Engineer: The target is 3-ketoacyl-ACP reductase from Klebsiella.

Target sequence: MNGLLNGKRIVVTGAARGLGYHFAEACAAQGATVVMCDILQGELAESAHRLRQKGYQVESHAIDLASQASIEQVFSAIGAQGSIDGLVNNAAMATGVGGKNMIDYDPDLWDRVMTVNVKST

Starting minibinder: SPNYVEKEVFYKDLPYLKIKLEILKLKNGRWRAELELVNKQDPSYRTTVVFEELTKKELEELVAVLKEIAIELNEKVAKEIEEAENN

Predicted structure:
């Protein structure tokens, strides 16, 4: 069994639930290793476990995308374990308060991730 | 970014998702694919997918996969809306 993403390692932010989770699952079903990231540690662990039970290749990291230090720590650790071939920058509902959506999408996230990983290597 | 020599843009408007796919041929002969998904139920919210340093063969395979994933995600959003309306 081989998918079109076989051999790729893809980071998915906001991956604990919703669209991020479904995107991570779809990538894994295509043969990717998915690195699931979310601030919701408990839900992230459950979602990662669920995908591992399906036989998918899954890594997980809790991350706070509002914290520069968290971004640097987590992506440095991710890069130390292998390549980062793609990024799904999905900033799922991280507000919580009032149920309102917050725009926590950072269009520069990919460039920052690549800067951290070049520096780490 | 002026780091590309060719750019193609494709749009797809599904019932629940708007999709924009940008394909860039970089100056070094490699390719970059950028996919943007907008959930029509929350249009201020963005999902952006970036893959780069692709060969042309890798790009063609990735584009096919991204199209299939986008259709699948549109159906999952449709189901979530239907379930919310039935509760």
């Amino acid at each position: 069994m081989n998918g079109l993403l076989n051999g790729k390692r893809i980071v998915v932010t906001g991956a604990a639930r919703g669209l991020g989770y479904h995107f991570a699952e779809a990538c894994a079903a295509q043969g990717a290793t998915v690195v699931m990231c979310d601030i919701l540690q408990g839900e992230l662990a459950e979602s990662a476990h669920r995908l591992r039970q399906k036989g998918y290749q899954v890594e997980s990291h809790a991350i706070d995308l509002a914290s520069q230090a968290s971004i640097e720590q987590v992506f440095s650790a991710i890069g130390a374990q292998g390549s980062i071939d793609g990024l799904v920058n999905n900033a799922a509902m991280a507000t919580g308060v009032g149920g309102k959506n917050m725009i926590d999408y950072d269009p520069d996230l990919w460039d920052r991730v690549m800067t951290v990983n070049v520096k780490s290597t | 970014s002026p780091n590309y020599v060719e750019k193609e843009v494709f749009y797809k408007d599904l019932p629940y998702l708007k999709i924009k796919l940008e394909i860039l041929k970089l100056k070094n002969g490699r390719w970059r694919a950028e996919l943007e998904l907008v959930n029509k139920q929350d249009p201020s919210y963005r999902t952006t997918v970036v893959f780069e340093e692709l060969t042309k063969k890798e790009l063609e395979e990735l584009v096919a996969v991204l199209k299939e994933i986008a259709i699948e995600l549109n159906e999952k959003v449709a189901k979530e809306i239907e379930e919310a309306e039935n509760n």

Analyst: All structures and binding effects here are inferred by computation, not measured.

Engineer: Is the E68D variant predicted to bind the target worse?

Analyst: No, about equally. In the binder's helix, E68 only grazes target Q30, and the shorter aspartate brushes target M1 instead. With little contact at stake, the starting design remains the current lead.

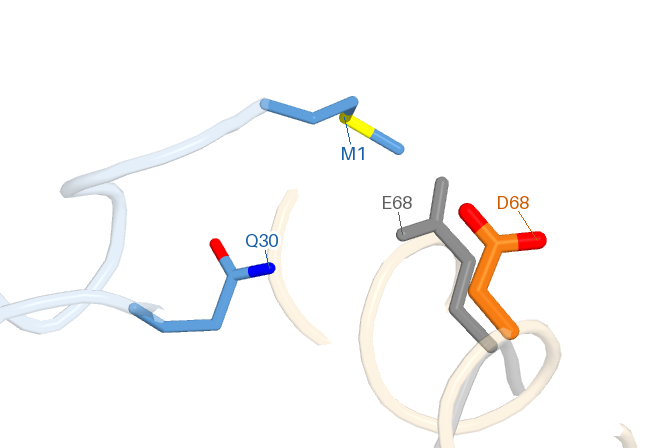
E68D near target M1 and Q30, with the old side chain gray, the new one orange and target residues blue. Only one of the repeated predictions is pictured each time, with dashes for its possible hydrogen bonds; the discussion ignores those that don't recur across predictions.

Engineer: What is the expected binding outcome of R46W with I69L?

Analyst: Probably greatly diminished binding. Binder R46, on the fourth strand, rests against target Y105, while I69, in the helix, meets target F23 and A26. The variant has no reliable pose, so neither the bulky tryptophan nor the differently branched leucine can be singled out.

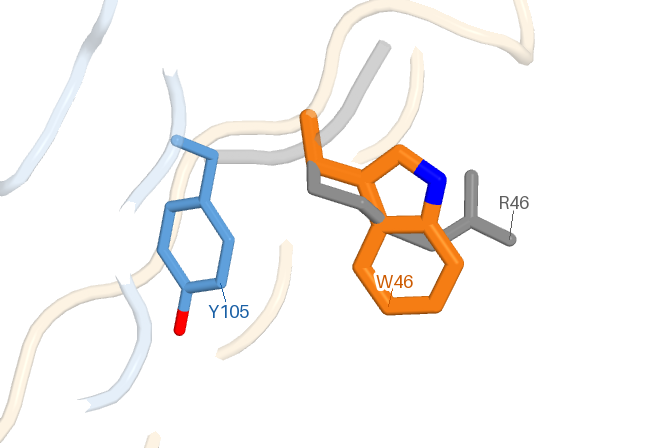
R46W beside target Y105, with the variant laid onto the earlier design's pose.

Engineer: If the binder carried I69A, would its predicted binding get stronger?

Analyst: No, it would weaken sharply, again without a dependable pose. Alanine is presumably too short to cover target F23 and A26, leaving a gap in a hydrophobic patch. I69 stays.

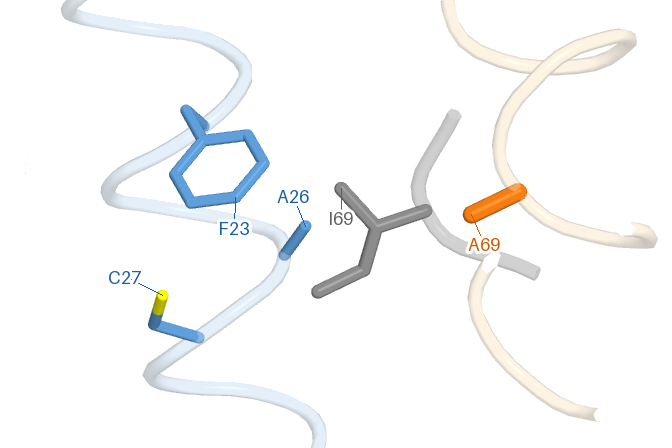
I69A with target F23, A26 and C27.

Engineer: Is the variant with Y45R and T48N going to bind worse in the model?

Analyst: No, better, and it becomes the current lead. Both replacements lie on the fourth strand. Y45 touches target A91 and A92, whereas arginine reaches A91 and M102. N48 keeps the backbone hydrogen bond to target N89 and trades threonine's hydrogen bond to Y105 for packing. Binder R46 also gains backbone hydrogen bonds with target A91 and D104, and a salt bridge to D104. That tighter strand may explain the gain, which belongs to the pair.

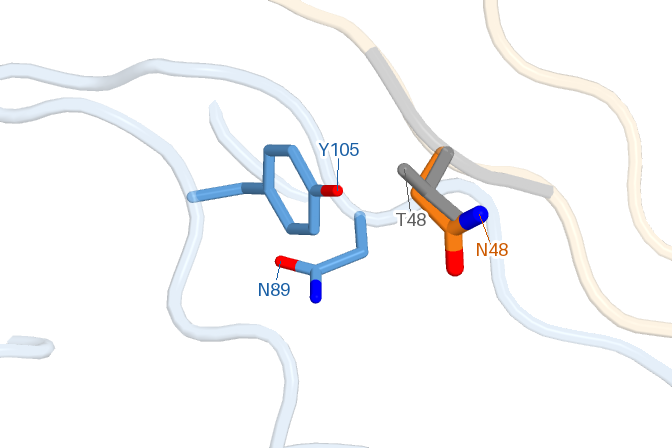
T48N with target N89 and Y105.

Engineer: What binding outcome is expected from R46G?

Analyst: Probably far weaker binding. Glycine keeps the backbone bond to target A91 but loses the hydrogen bond and salt bridge to D104 and the packing against Y105. Binder R45 also lets go of target A91 and M102. Glycine's flexibility may loosen this end of the strand, compounding the loss of the side chain.

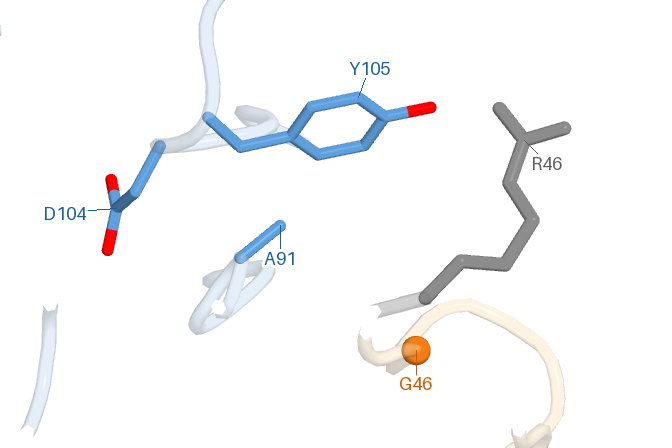
R46G with target A91, D104 and Y105.

Engineer: With E52D and E80L, would predicted binding get stronger?

Analyst: No, it would stay about the same, so neither is kept. On the fourth strand, aspartate preserves E52's hydrogen bond and packing with target W110. In the helix, leucine cannot make E80's hydrogen bond to target H22 and hardly reaches it. Binder R45 and R46 also lose some contacts, at no evident net cost.

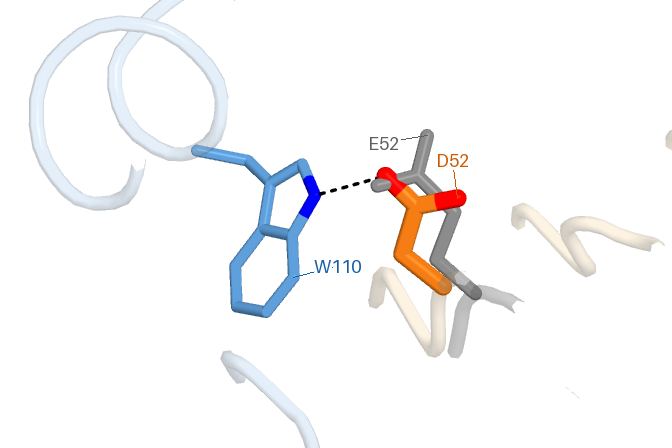
E52D beside target W110.

Engineer: Is the variant with V49K and E52Q predicted to bind worse?

Analyst: Yes, far worse, with no trustworthy pose. Binder V49 nestles against target F23 and V88, and E52 hydrogen-bonds to target W110. Burying lysine's charge among nonpolar side chains is a plausible cause, though the glutamine's share is unknown.

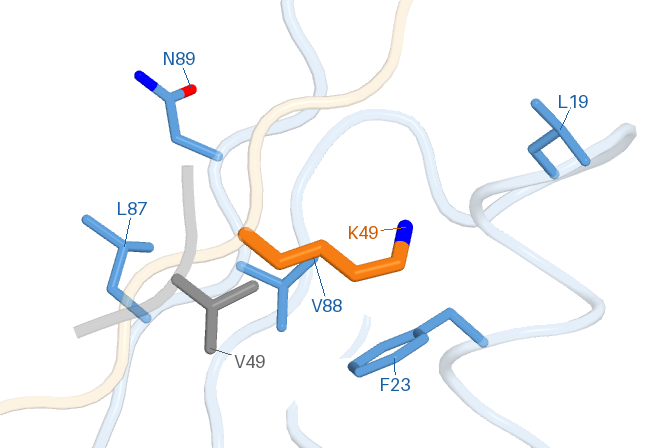
V49K with target L19, F23, L87, V88 and N89.

Engineer: What is the expected outcome of N48S with F51V?

Analyst: Probably diminished binding. Serine keeps the contacts with target N89 and Y105 and adds a hydrogen bond to Y105. Farther along the strand, F51 covers target L5, I10 and G86, while valine merely skims I10, D85 and G86. Losing the ring may cost nonpolar packing, but binder R45 and R46 lose contacts too, and neither replacement is isolated.

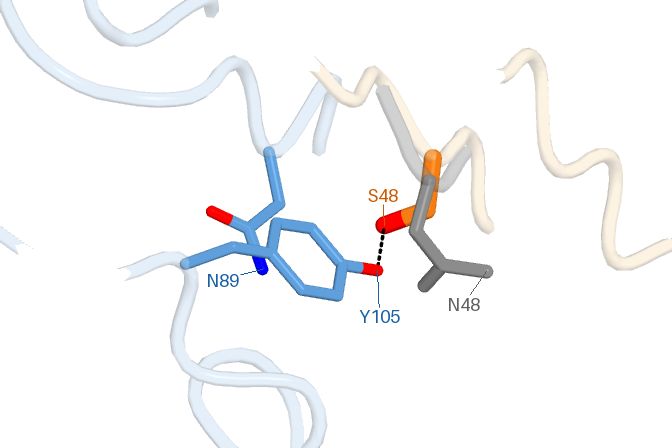
N48S with target N89 and Y105.

Engineer: If the binder carried E36Q and R45Q, would modelled binding strengthen?

Analyst: No, it would weaken instead. On the third strand, E36 hydrogen-bonds to target Y105, while neutral glutamine finds no lasting partner. Q45 gives up arginine's packing on target A91 and M102 and only brushes A92 and M93. Binder R46 loses its backbone bond to target D104 as well. Either replacement could be responsible.

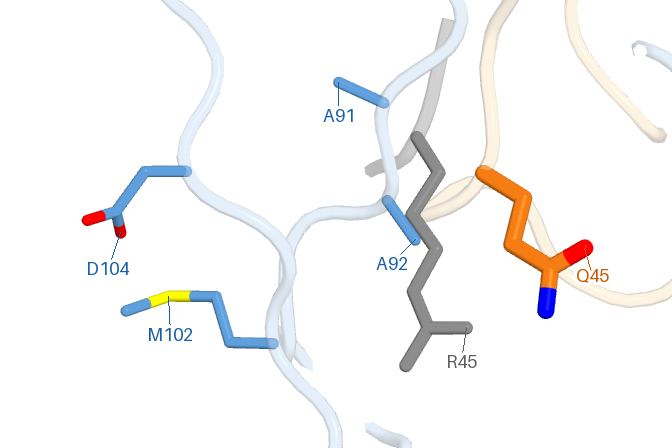
R45Q with target A91, A92, M102 and D104.

Engineer: Is the variant with D13E and V65A expected to bind worse?

Analyst: No, better, and both join the current lead. Position 13, on the first strand, has no stable target contact either way. In the helix, V65 meets target L4 and Q30, while alanine meets L4 and L5. Binder T47 gains packing on target F23, E58 packs against target K8, and N48 hydrogen-bonds to target Y105, although binder L35 and R45 lose their contacts. A smaller side chain may let the helix settle differently, but D13E could also contribute.

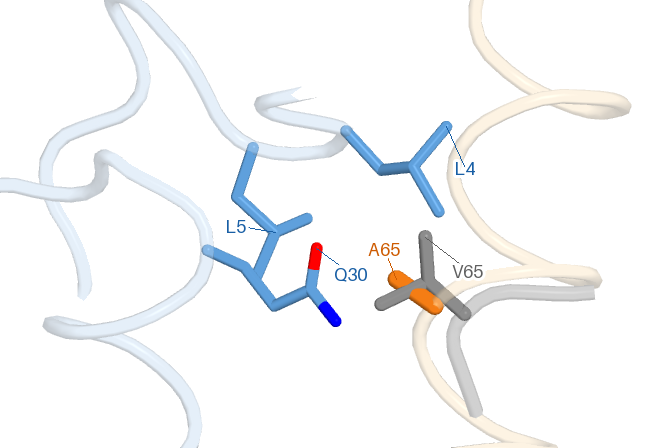
V65A with target L4, L5 and Q30.

Engineer: What is the expected binding outcome of E61I with E68D?

Analyst: Probably greatly diminished binding. Helix position 61 lies against target L4 with either side chain. E68 now hydrogen-bonds to target Q30, and aspartate only grazes M1, L4 and Q30. Binder R46 loses its backbone bond to target A91, and E58 its packing on target K8. E68D alone made little difference in the starting design, so either E61I is costly or E68 matters more in this pose.

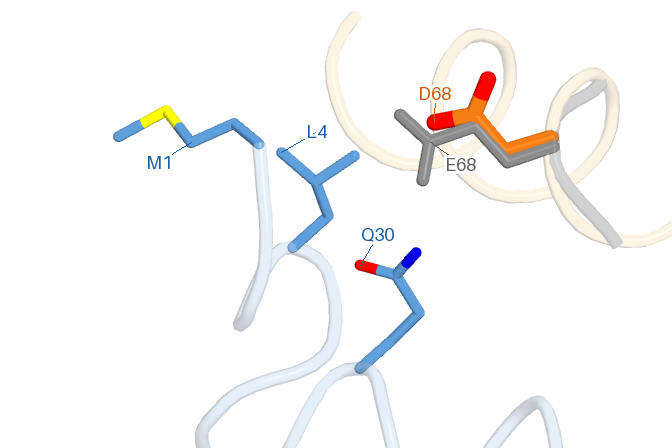
E68D with target M1, L4 and Q30.

Engineer: With R45M and N48S, would predicted binding get stronger?

Analyst: No, it would weaken. Binder R45 has no settled contact by now, and methionine finds target M93. Serine keeps the hydrogen bonds to target N89 and Y105 but loses asparagine's packing on Y105. Both trials containing N48S fare worse, which hints that asparagine suits the site. However, each includes another replacement, and serine retains that packing in the earlier one.

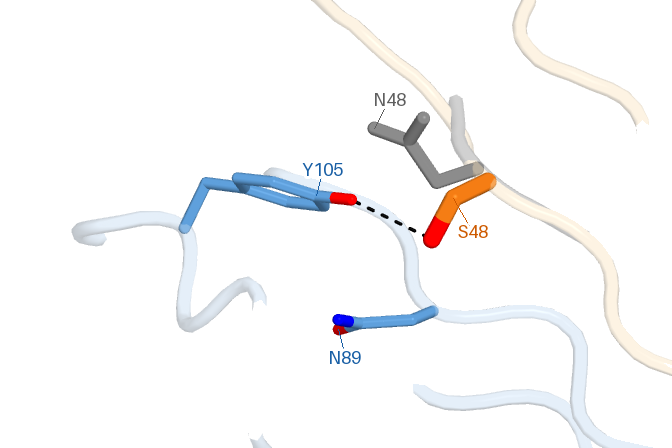
N48S beside target N89 and Y105.

Engineer: Is the L35M variant going to bind worse in the model?

Analyst: No, better, making it the current lead. On the third strand, L35 has lost touch with target F23, and methionine restores the contact. Its longer, flexible, nonpolar side chain probably bridges the gap to the ring. Binder A64 also comes to rest against target L4.

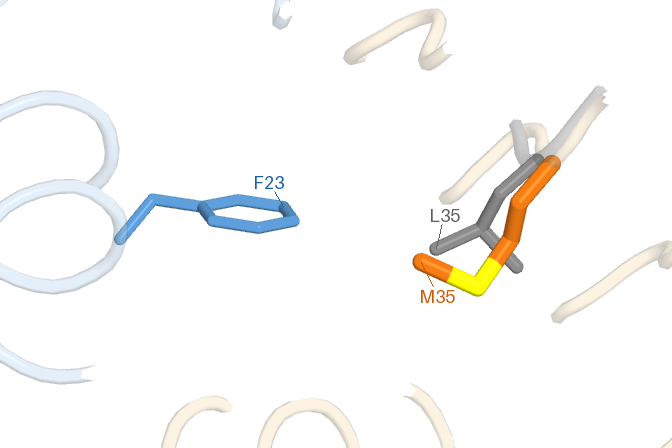
L35M beside target F23.

Engineer: What outcome is expected from R46G with E52P?

Analyst: Probably far weaker binding. Binder R46 now only skims target N89 and N90, and glycine skims N90 and A91. Proline keeps E52's packing on target W110 and adds D85. Binder R45 and E80 gain contacts, but F51 loses target D85, and E58 loses its packing and salt bridge with target K8. Glycine and proline both tend to destabilize strands, which may explain more than their local contacts do.

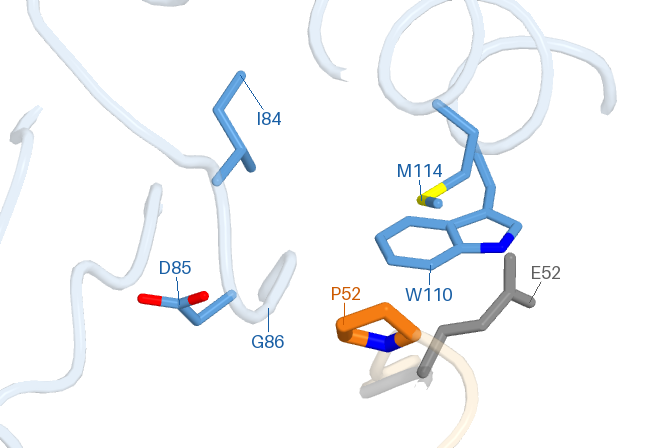
E52P with target I84, D85, G86, W110 and M114.

Engineer: If the binder carried K12V and E53S, would modelled binding strengthen?

Analyst: No, it would stay about the same. Neither position 12 on the first strand nor 53 on the fourth holds a contact with the target, before or after. The current lead stands.

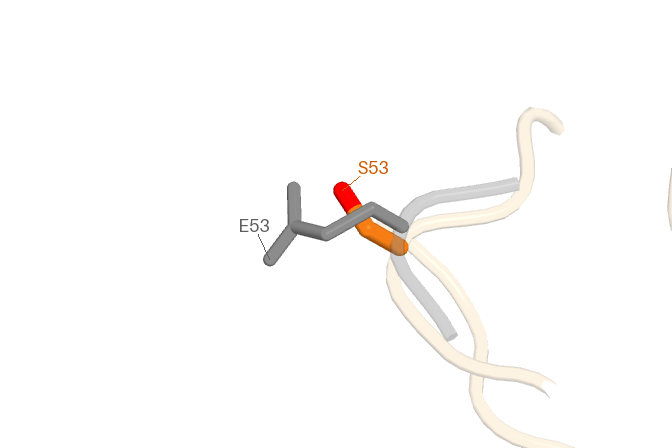
E53S, with no target residue close enough to be drawn.

Engineer: Is the L73Y variant predicted to bind worse?

Analyst: Yes, far worse. In the helix, L73 fits against target L19, H22 and F23. Tyrosine keeps L19 and H22 but loses F23, and binder A64 parts from target L4. The larger, rigid ring probably fits poorly and displaces the helix.

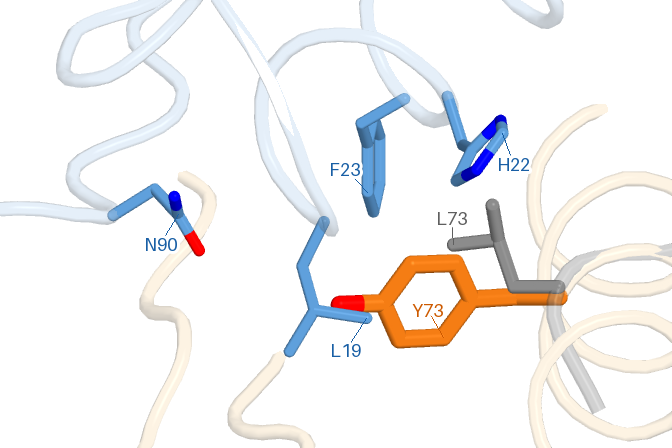
L73Y with target L19, H22, F23 and N90.

Engineer: What is the expected binding outcome of E53S alone?

Analyst: Probably unchanged binding. Neither glutamate nor serine engages the target, which would explain why removing the charge matters little. E53 stays.

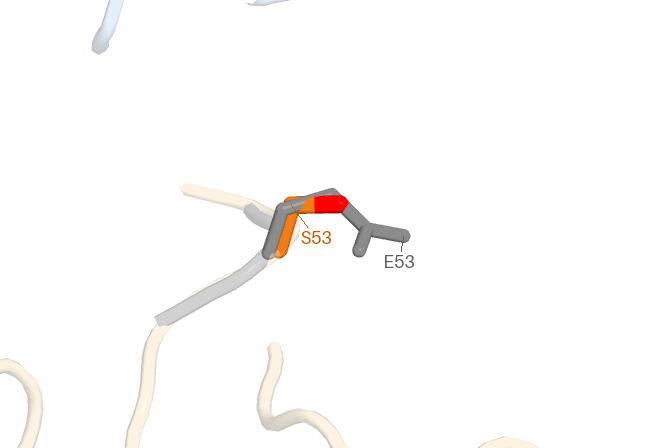
E53S, without any target residue near enough to be drawn.

Engineer: Which design is best overall?

Analyst: The one carrying D13E, L35M, Y45R, T48N and V65A. Its modelled interface is confident, and it is predicted to bind far better than the start.

Final sequence: SPNYVEKEVFYKELPYLKIKLEILKLKNGRWRAEMELVNKQDPSRRTNVVFEELTKKELEELVAALKEIAIELNEKVAKEIEEAENN

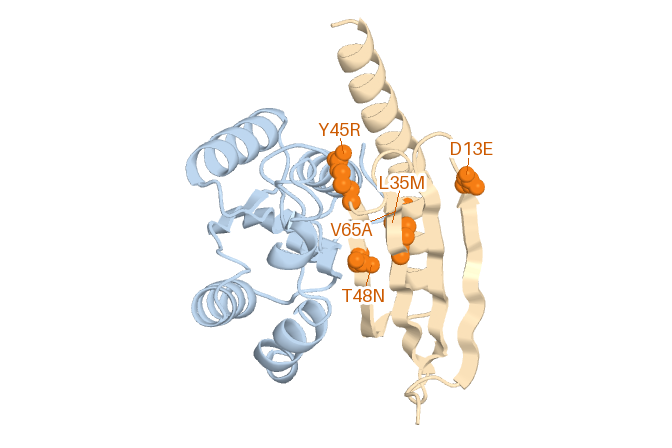
The whole final complex, with the target pale blue, the binder pale orange and side chains that differ from the start as orange spheres.

Engineer: What does this target want from a binder?

Analyst: The predictions favor a strand paired with the target's, through backbone bonds from binder N48 and V50 to target N89 and L87. Beside it, they favor close nonpolar packing around target F23, with methionine at binder position 35, L37, V49 and medium-sized aliphatic side chains at I69 and L73. Binder F51 supplies a ring against target I10, and small A64 and A65 sit against target L4.

Around that core, the favored design has polar partners: binder T47 for target N90, N48 for Y105, E58 for K8 and E68 for Q30. Arginine is worth keeping at binder position 46, although its contacts vary, while position 53 tolerates serine.

The predictions disfavor alanine at binder position 69, tyrosine at 73 and glycine at 46. Lysine at 49, valine at 51 and proline at 52 also look unfavorable, though each appears only alongside another replacement.